An aspartate on a helix of Rof, a bacterial transcriptional antiterminator, stood out at the site targeted here, as several residues of the starting nanobody converged on it. The helix continued into a nonpolar patch, and a strand lay nearby. All structures were computed, and changes in binding were judged from a model's assessment of each variant's predicted interface rather than measured.

Target sequence: MVKEADGYQPIDCALHDELLARATLRRPVELSYLDEANEERTVRGRIVDVFARDRAEYLRLEGGLEVRLDKLTRLDGEKVR

Starting nanobody: QVQLVESGGGLVQAGDSLRLSCAASGRTESDHILGWFRQALGKEREFVAVILMGSGSTYYTDSVKGRFTISRDNAKNTVYLQMNSLKPEDTAVYYCARPEGYSSINLLEAESYDYWGQGTQVTVSS

Predicted structure:
Amino acid sequence: MVKEADGYQPIDCALHDELLARATLRRPVELSYLDEANEERTVRGRIVDVFARDRAEYLRLEGGLEVRLDKLTRLDGEKVR
Amino acid sequence: QVQLVESGGGLVQAGDSLRLSCAASGRTESDHILGWFRQALGKEREFVAVILMGSGSTYYTDSVKGRFTISRDNAKNTVYLQMNSLKPEDTAVYYCARPEGYSSINLLEAESYDYWGQGTQVTVSS
Repeated sequence: MVKEADGYQPIDCALHDELLARATLRRPVELSYLDEANEERTVRGRIVDVFARDRAEYLRLEGGLEVRLDKLTRLDGEKVR
Repeated sequence: QVQLVESGGGLVQAGDSLRLSCAASGRTESDHILGWFRQALGKEREFVAVILMGSGSTYYTDSVKGRFTISRDNAKNTVYLQMNSLKPEDTAVYYCARPEGYSSINLLEAESYDYWGQGTQVTVSS
């Protein structure tokens, strides 16, 4: 069971709240995250969902990109790690 | 079990203030989220305000911005809705509500909330 969320570290409650708010309000965001190669990438778009899957938490952008929340490094220019 | 109890409603005149309270007990995965909704006679339940207690952020429907303030008292596990400059169109039954979980919720939609209080009537006469 815990294996499905291997390595997932729950994010700060305040950050989770801010992501929920942005998904609800459909505001454009700029976010940065670490990809599979541990390289920082930056994307812009609207968050369309914040959800849990396999004991990890994700956001989904318009266009279908999913980012695991513990891989986020910036939200609208502010460091979140 | 999760229970929500509203209080503080009443009959007031336009321009008056009221403070509603929502006493919450029980736990959910999202017990840091609490919303206020209202339902006027013959209308659907509509979003009023929400507090996200992890971030401290609050959001309001446009018709109450600048007049209503949502806040909390952590010591008593109570959330308040301070309603100032009340208008006859604020007349409604006011409900507090809480989601069960976080996954795929919309904070402004009643459908995202699983637990509801019994409601408290606010009547504003002209």

Numbering ran sequentially along each chain, without an antibody scheme. The binder's His32 (CDR1) and its Gly54 and Ser55 (CDR2) hydrogen-bonded to that aspartate, target Asp17. CDR3 reached across target His16, Leu20 and Thr24 to the strand running from Asp49 to Ala52. Every substitution was in the binder, and each variant was built on and compared with the best design so far.

The first variant combined Ile33Val, Ser103Arg and Leu107Ile. Ile33 had grazed target Leu20, Ser103 had hydrogen-bonded to the Ala52 backbone, and Leu107 had rested against Leu20 and Thr24. The predicted effect was strongly negative. No reliable binding arrangement emerged, and no single substitution could be blamed.

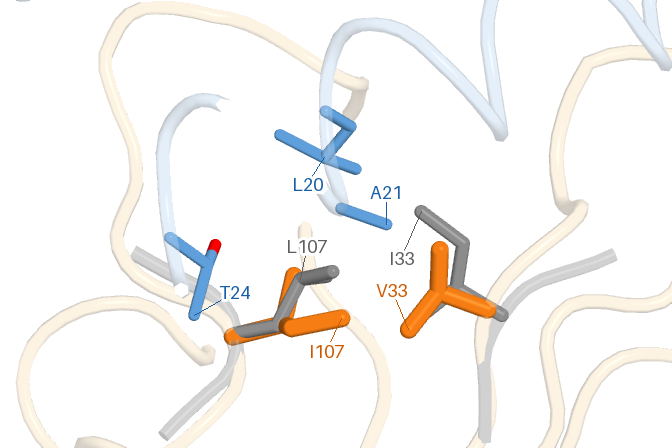
Leu107Ile and Ile33Val near target Leu20, Ala21 and Thr24, with old side chains in gray, new ones in orange and target residues in blue. Here and below, any dashes link polar atoms that lie close in one sampled model; the text follows the consensus of the predictions, so the two can differ.

Gly54Gln added a side chain to a CDR2 residue whose backbone hydrogen-bonded to target Asp17. This had a large negative predicted effect, and the complex could not be modelled with confidence. Glycine may have suited the loop's conformation or its close approach to the helix.

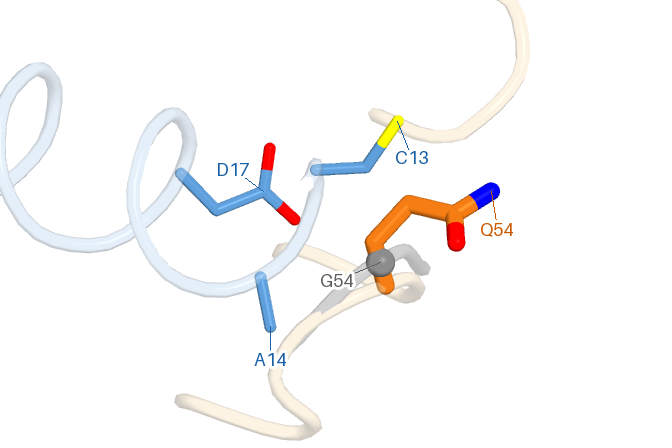
Gly54Gln near target Cys13, Ala14 and Asp17.

Tyr102Thr replaced a CDR3 ring that lay against target His16. The predicted effect was positive, and the variant became the best design so far. Thr102 touched both His16 and Leu20, and binder Ile105 also came to meet Leu20. The smaller side chain probably let the loop settle onto this nonpolar surface.

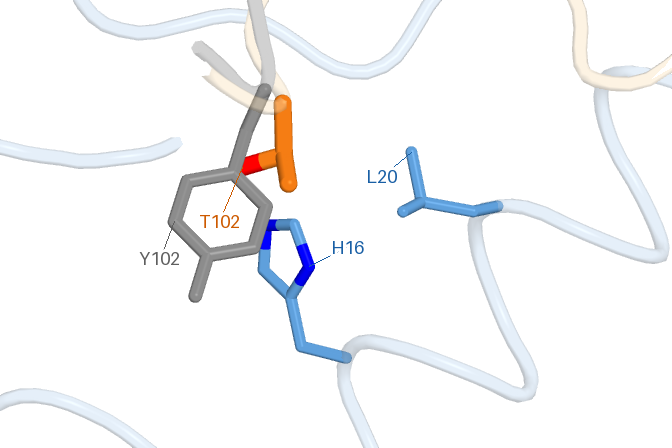
Tyr102Thr beside target His16 and Leu20.

Ser55His, Ile105Phe and Leu107Phe came together. Ser55 had contacted target Ala14, Asp17 and Glu18, while Ile105 touched Leu20 and Leu107 touched Leu20 and Thr24. The combination had a positive predicted effect and was carried forward. His55 kept the serine's neighbours and its backbone bond to Asp17, although both it and binder Ser57 lacked the earlier hydrogen bonds to Glu18. Phe105 stayed on Leu20, Phe107 spread over Ala21, Thr24 and Leu25, and binder Asn106 reached Thr24. Broader nonpolar coverage may have outweighed the lost bonds, but the individual contributions were not separated.

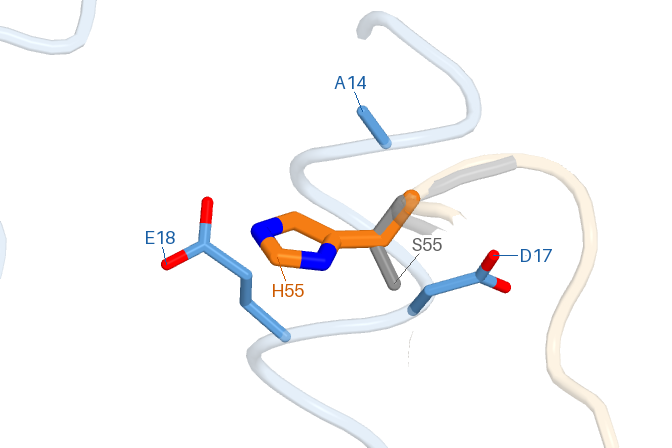
Ser55His beside target Ala14, Asp17 and Glu18.

Ser103Lys exchanged the hydroxyl bonded to the target's Ala52 backbone for a long, charged chain. Its predicted effect was sharply negative. Lys103 lost the bond and only brushed Val50, suggesting that a short polar group fitted best against the strand.

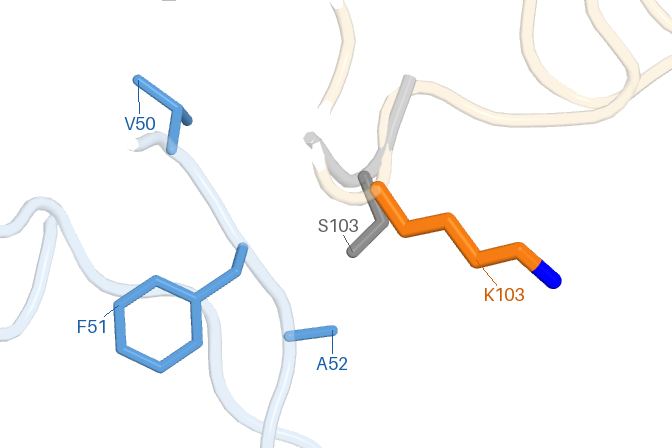
Ser103Lys near target Val50, Phe51 and Ala52.

Tyr59Phe, Thr102Val and Ser104Gly each removed a hydroxyl. Tyr59 had covered target Ala21 and Leu25, Thr102 had by then touched only Leu20, and Ser104 had bonded to Asp49 and, backbone to backbone, to Val50. Together they had a strongly negative predicted effect. Phe59 kept its contacts, Val102 met His16 and Leu20, and Gly104 bonded to both strand partners through its backbone. Binder Ser103, however, traded its Ala52 bond for contact with Phe51. A loosened hold on the strand was one possible cause.

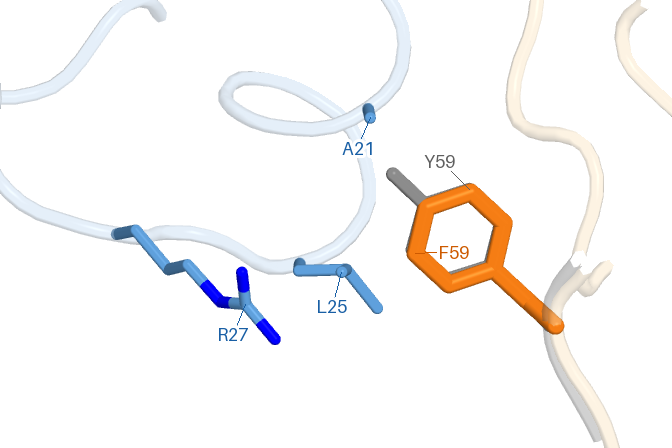
Tyr59Phe near target Ala21, Leu25 and Arg27.

Ile33Leu, Leu52Pro and Phe107Val altered all three CDRs, at residues that skimmed target Leu20, lay against Asp17 and covered Ala21, Thr24 and Leu25, respectively. A large negative effect was predicted, with no dependable placement of the binder. Proline could have distorted CDR2, or valine left the patch exposed.

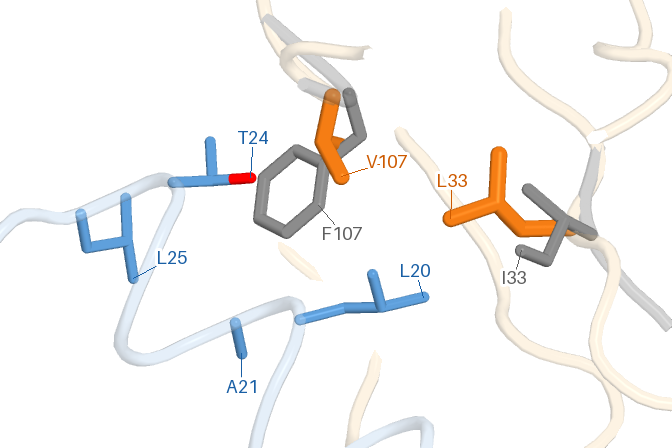
Phe107Val and Ile33Leu, overlaid on the earlier design's pose, near target Leu20, Ala21, Thr24 and Leu25.

Leu52Lys, Ser103Leu and Ser104Tyr changed the leucine beside target Asp17 and both serines bonded to the strand. The predicted effect was markedly negative, and the binding mode became uncertain. Bulk along the strand may have cancelled any benefit from a positive charge near Asp17.

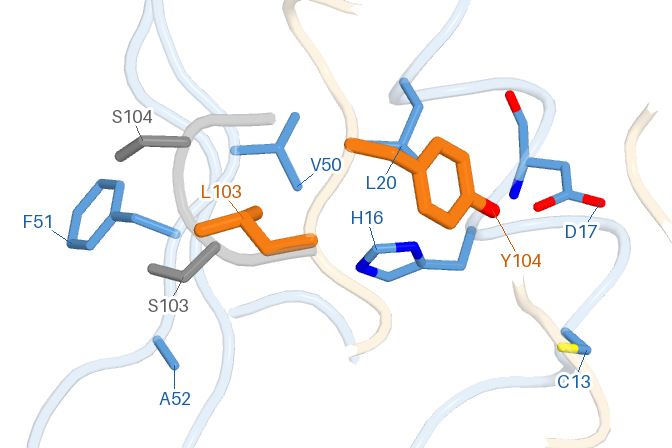
Ser104Tyr and Ser103Leu, overlaid on the earlier design's pose, near target His16, Leu20, Val50, Phe51 and Ala52.

Gly54Met, Tyr59Thr and Ser104Gly involved the residues contacting target Asp17, the Ala21 and Leu25 surface, and the strand, respectively. Here the predicted effect was strongly negative. Without a trustworthy complex, the added bulk at position 54 could not be distinguished from the lost ring or hydroxyl as the cause.

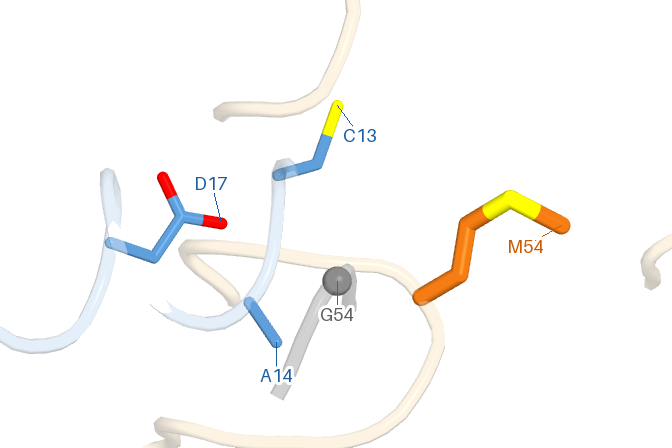
Gly54Met near target Cys13, Ala14 and Asp17.

Gly54Arg placed a positive charge on the residue whose backbone bonded to target Asp17. The predicted effect was negative. Arg54 retained that bond and touched Cys13, but formed no salt bridge. As with glutamine, a side chain here seemed to carry a cost, though the contacts did not explain it.

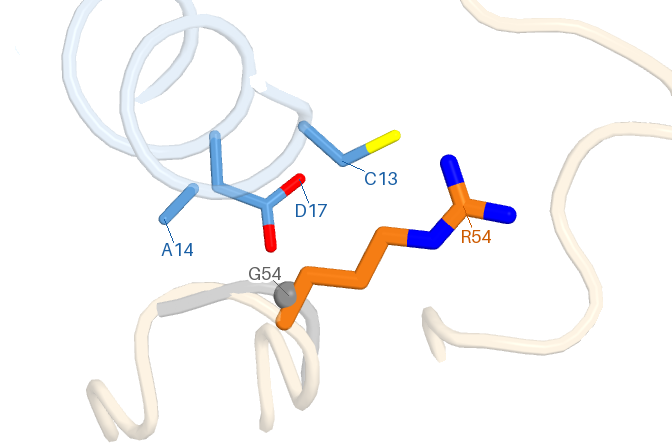
Gly54Arg near target Cys13, Ala14 and Asp17.

Ser104Lys replaced the serine bonded to target Asp49 and Val50. The predicted effect proved heavily negative. Lys104 kept only a backbone bond to Asp49, while binder Ser103, Phe105 and Asn106 lost their contacts with Ala52, Leu20 and Thr24, respectively. The long side chain apparently dislodged this stretch of CDR3 despite its complementary charge.

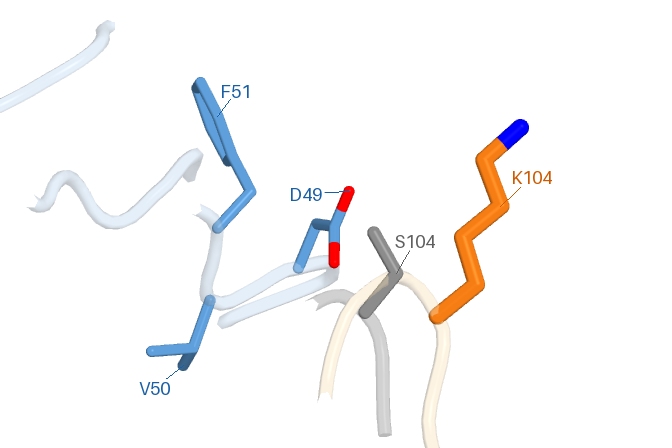
Ser104Lys beside target Asp49, Val50 and Phe51.

Ser104Asp put the opposite charge at the same position facing target Asp49 and Val50. It too had a large negative predicted effect, leaving no credible complex. Repulsion from Asp49 may have contributed, but the results with both charges pointed to a need for a small, neutral hydroxyl.

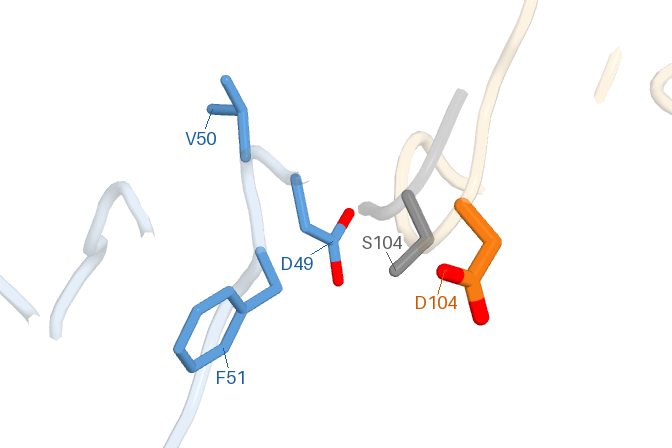
Ser104Asp beside target Asp49, Val50 and Phe51.

Ile33Pro, Leu52Ile and Ser103Gln changed residues that lightly touched target Leu20, leaned on Asp17 and bonded to Ala52, respectively. Their joint predicted effect was strongly negative, and the binder's position was unresolved. Glutamine may have been too long for the strand, or proline may have disturbed the fold.

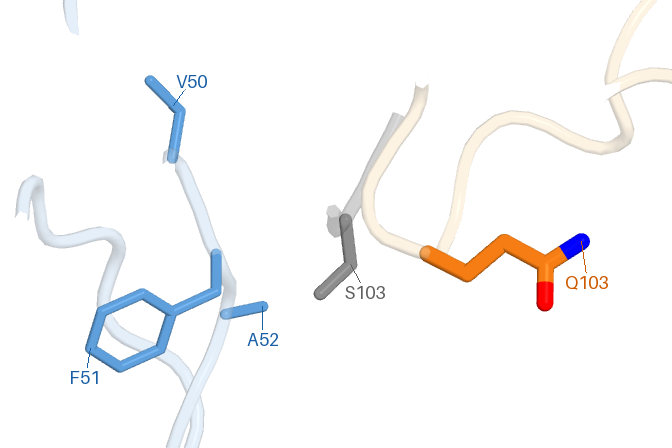
Ser103Gln, overlaid on the earlier design's pose, near target Val50, Phe51 and Ala52.

Ser104Val, Asn106Tyr and Phe107Tyr reworked the CDR3 segment running from the target strand, past Thr24, to Ala21 and Leu25. The model predicted a large negative effect and gave no reliable arrangement. Loss of the Ser104 hydroxyl was a plausible cause, although either tyrosine could have contributed.

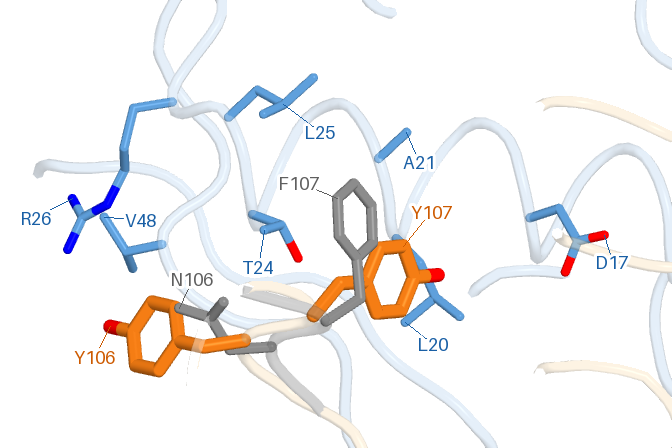
Phe107Tyr and Asn106Tyr, overlaid on the earlier design's pose, near target Ala21, Thr24, Leu25 and Val48.

Gly54Thr, Ser103Lys and Phe105Val altered contacts with target Asp17, Ala52 and Leu20, respectively. The predicted effect was severely negative, and no convincing complex formed. Ser103Lys had already been costly alone and might have accounted for much of this.

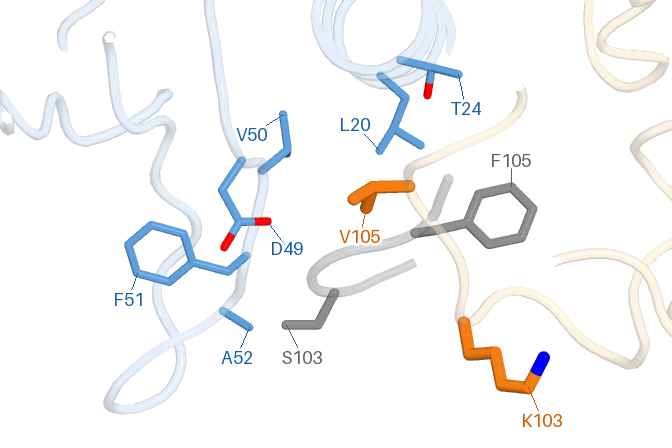
Phe105Val and Ser103Lys near target Leu20, Thr24, Val50 and Ala52.

Asn106Tyr, by itself, enlarged a residue resting on target Thr24. Its predicted effect was negative. Tyr106 touched Ala23 and hydrogen-bonded to Asp49 and the Val48 backbone, but binder Phe105 left Leu20. The new polar contacts seemingly did not repay the lost nonpolar one.

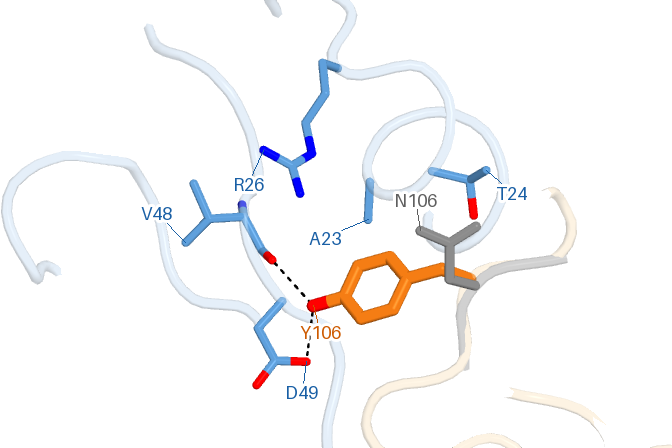
Asn106Tyr near target Ala23, Thr24, Val48 and Asp49.

The best design overall carried Ser55His, Tyr102Thr, Ile105Phe and Leu107Phe. Its interface was modelled with confidence, and its predicted binding was far better than that of the starting nanobody.

Final nanobody: QVQLVESGGGLVQAGDSLRLSCAASGRTESDHILGWFRQALGKEREFVAVILMGHGSTYYTDSVKGRFTISRDNAKNTVYLQMNSLKPEDTAVYYCARPEGTSSFNFLEAESYDYWGQGTQVTVSS

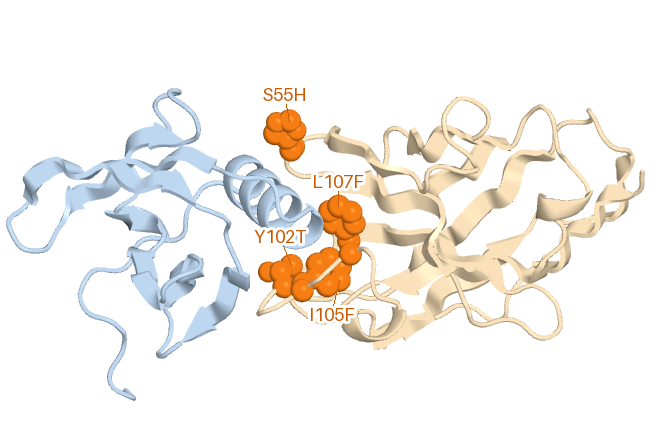
The final complex, with the target in pale blue, the binder in pale orange and side chains differing from the start as orange spheres.

The predictions favored a binder that held the helix and strand together. Target Asp17 was served by His32, Leu52 and the backbones of residues 54 and 55, with glycine preferred at 54. The strand called for small hydroxyl side chains, Ser103 for Ala52 and Ser104 for Asp49 and Val50. The patch from Leu20 to Leu25 was best covered by a compact threonine at 102 alongside aromatic Tyr59, Phe105 and Phe107, although the phenylalanines were favored only as part of a set with His55. The predictions argued against adding a side chain at 54, placing bulk or charge at 103 or 104, and gaining hydrogen bonds at 106 at the expense of contact with Leu20.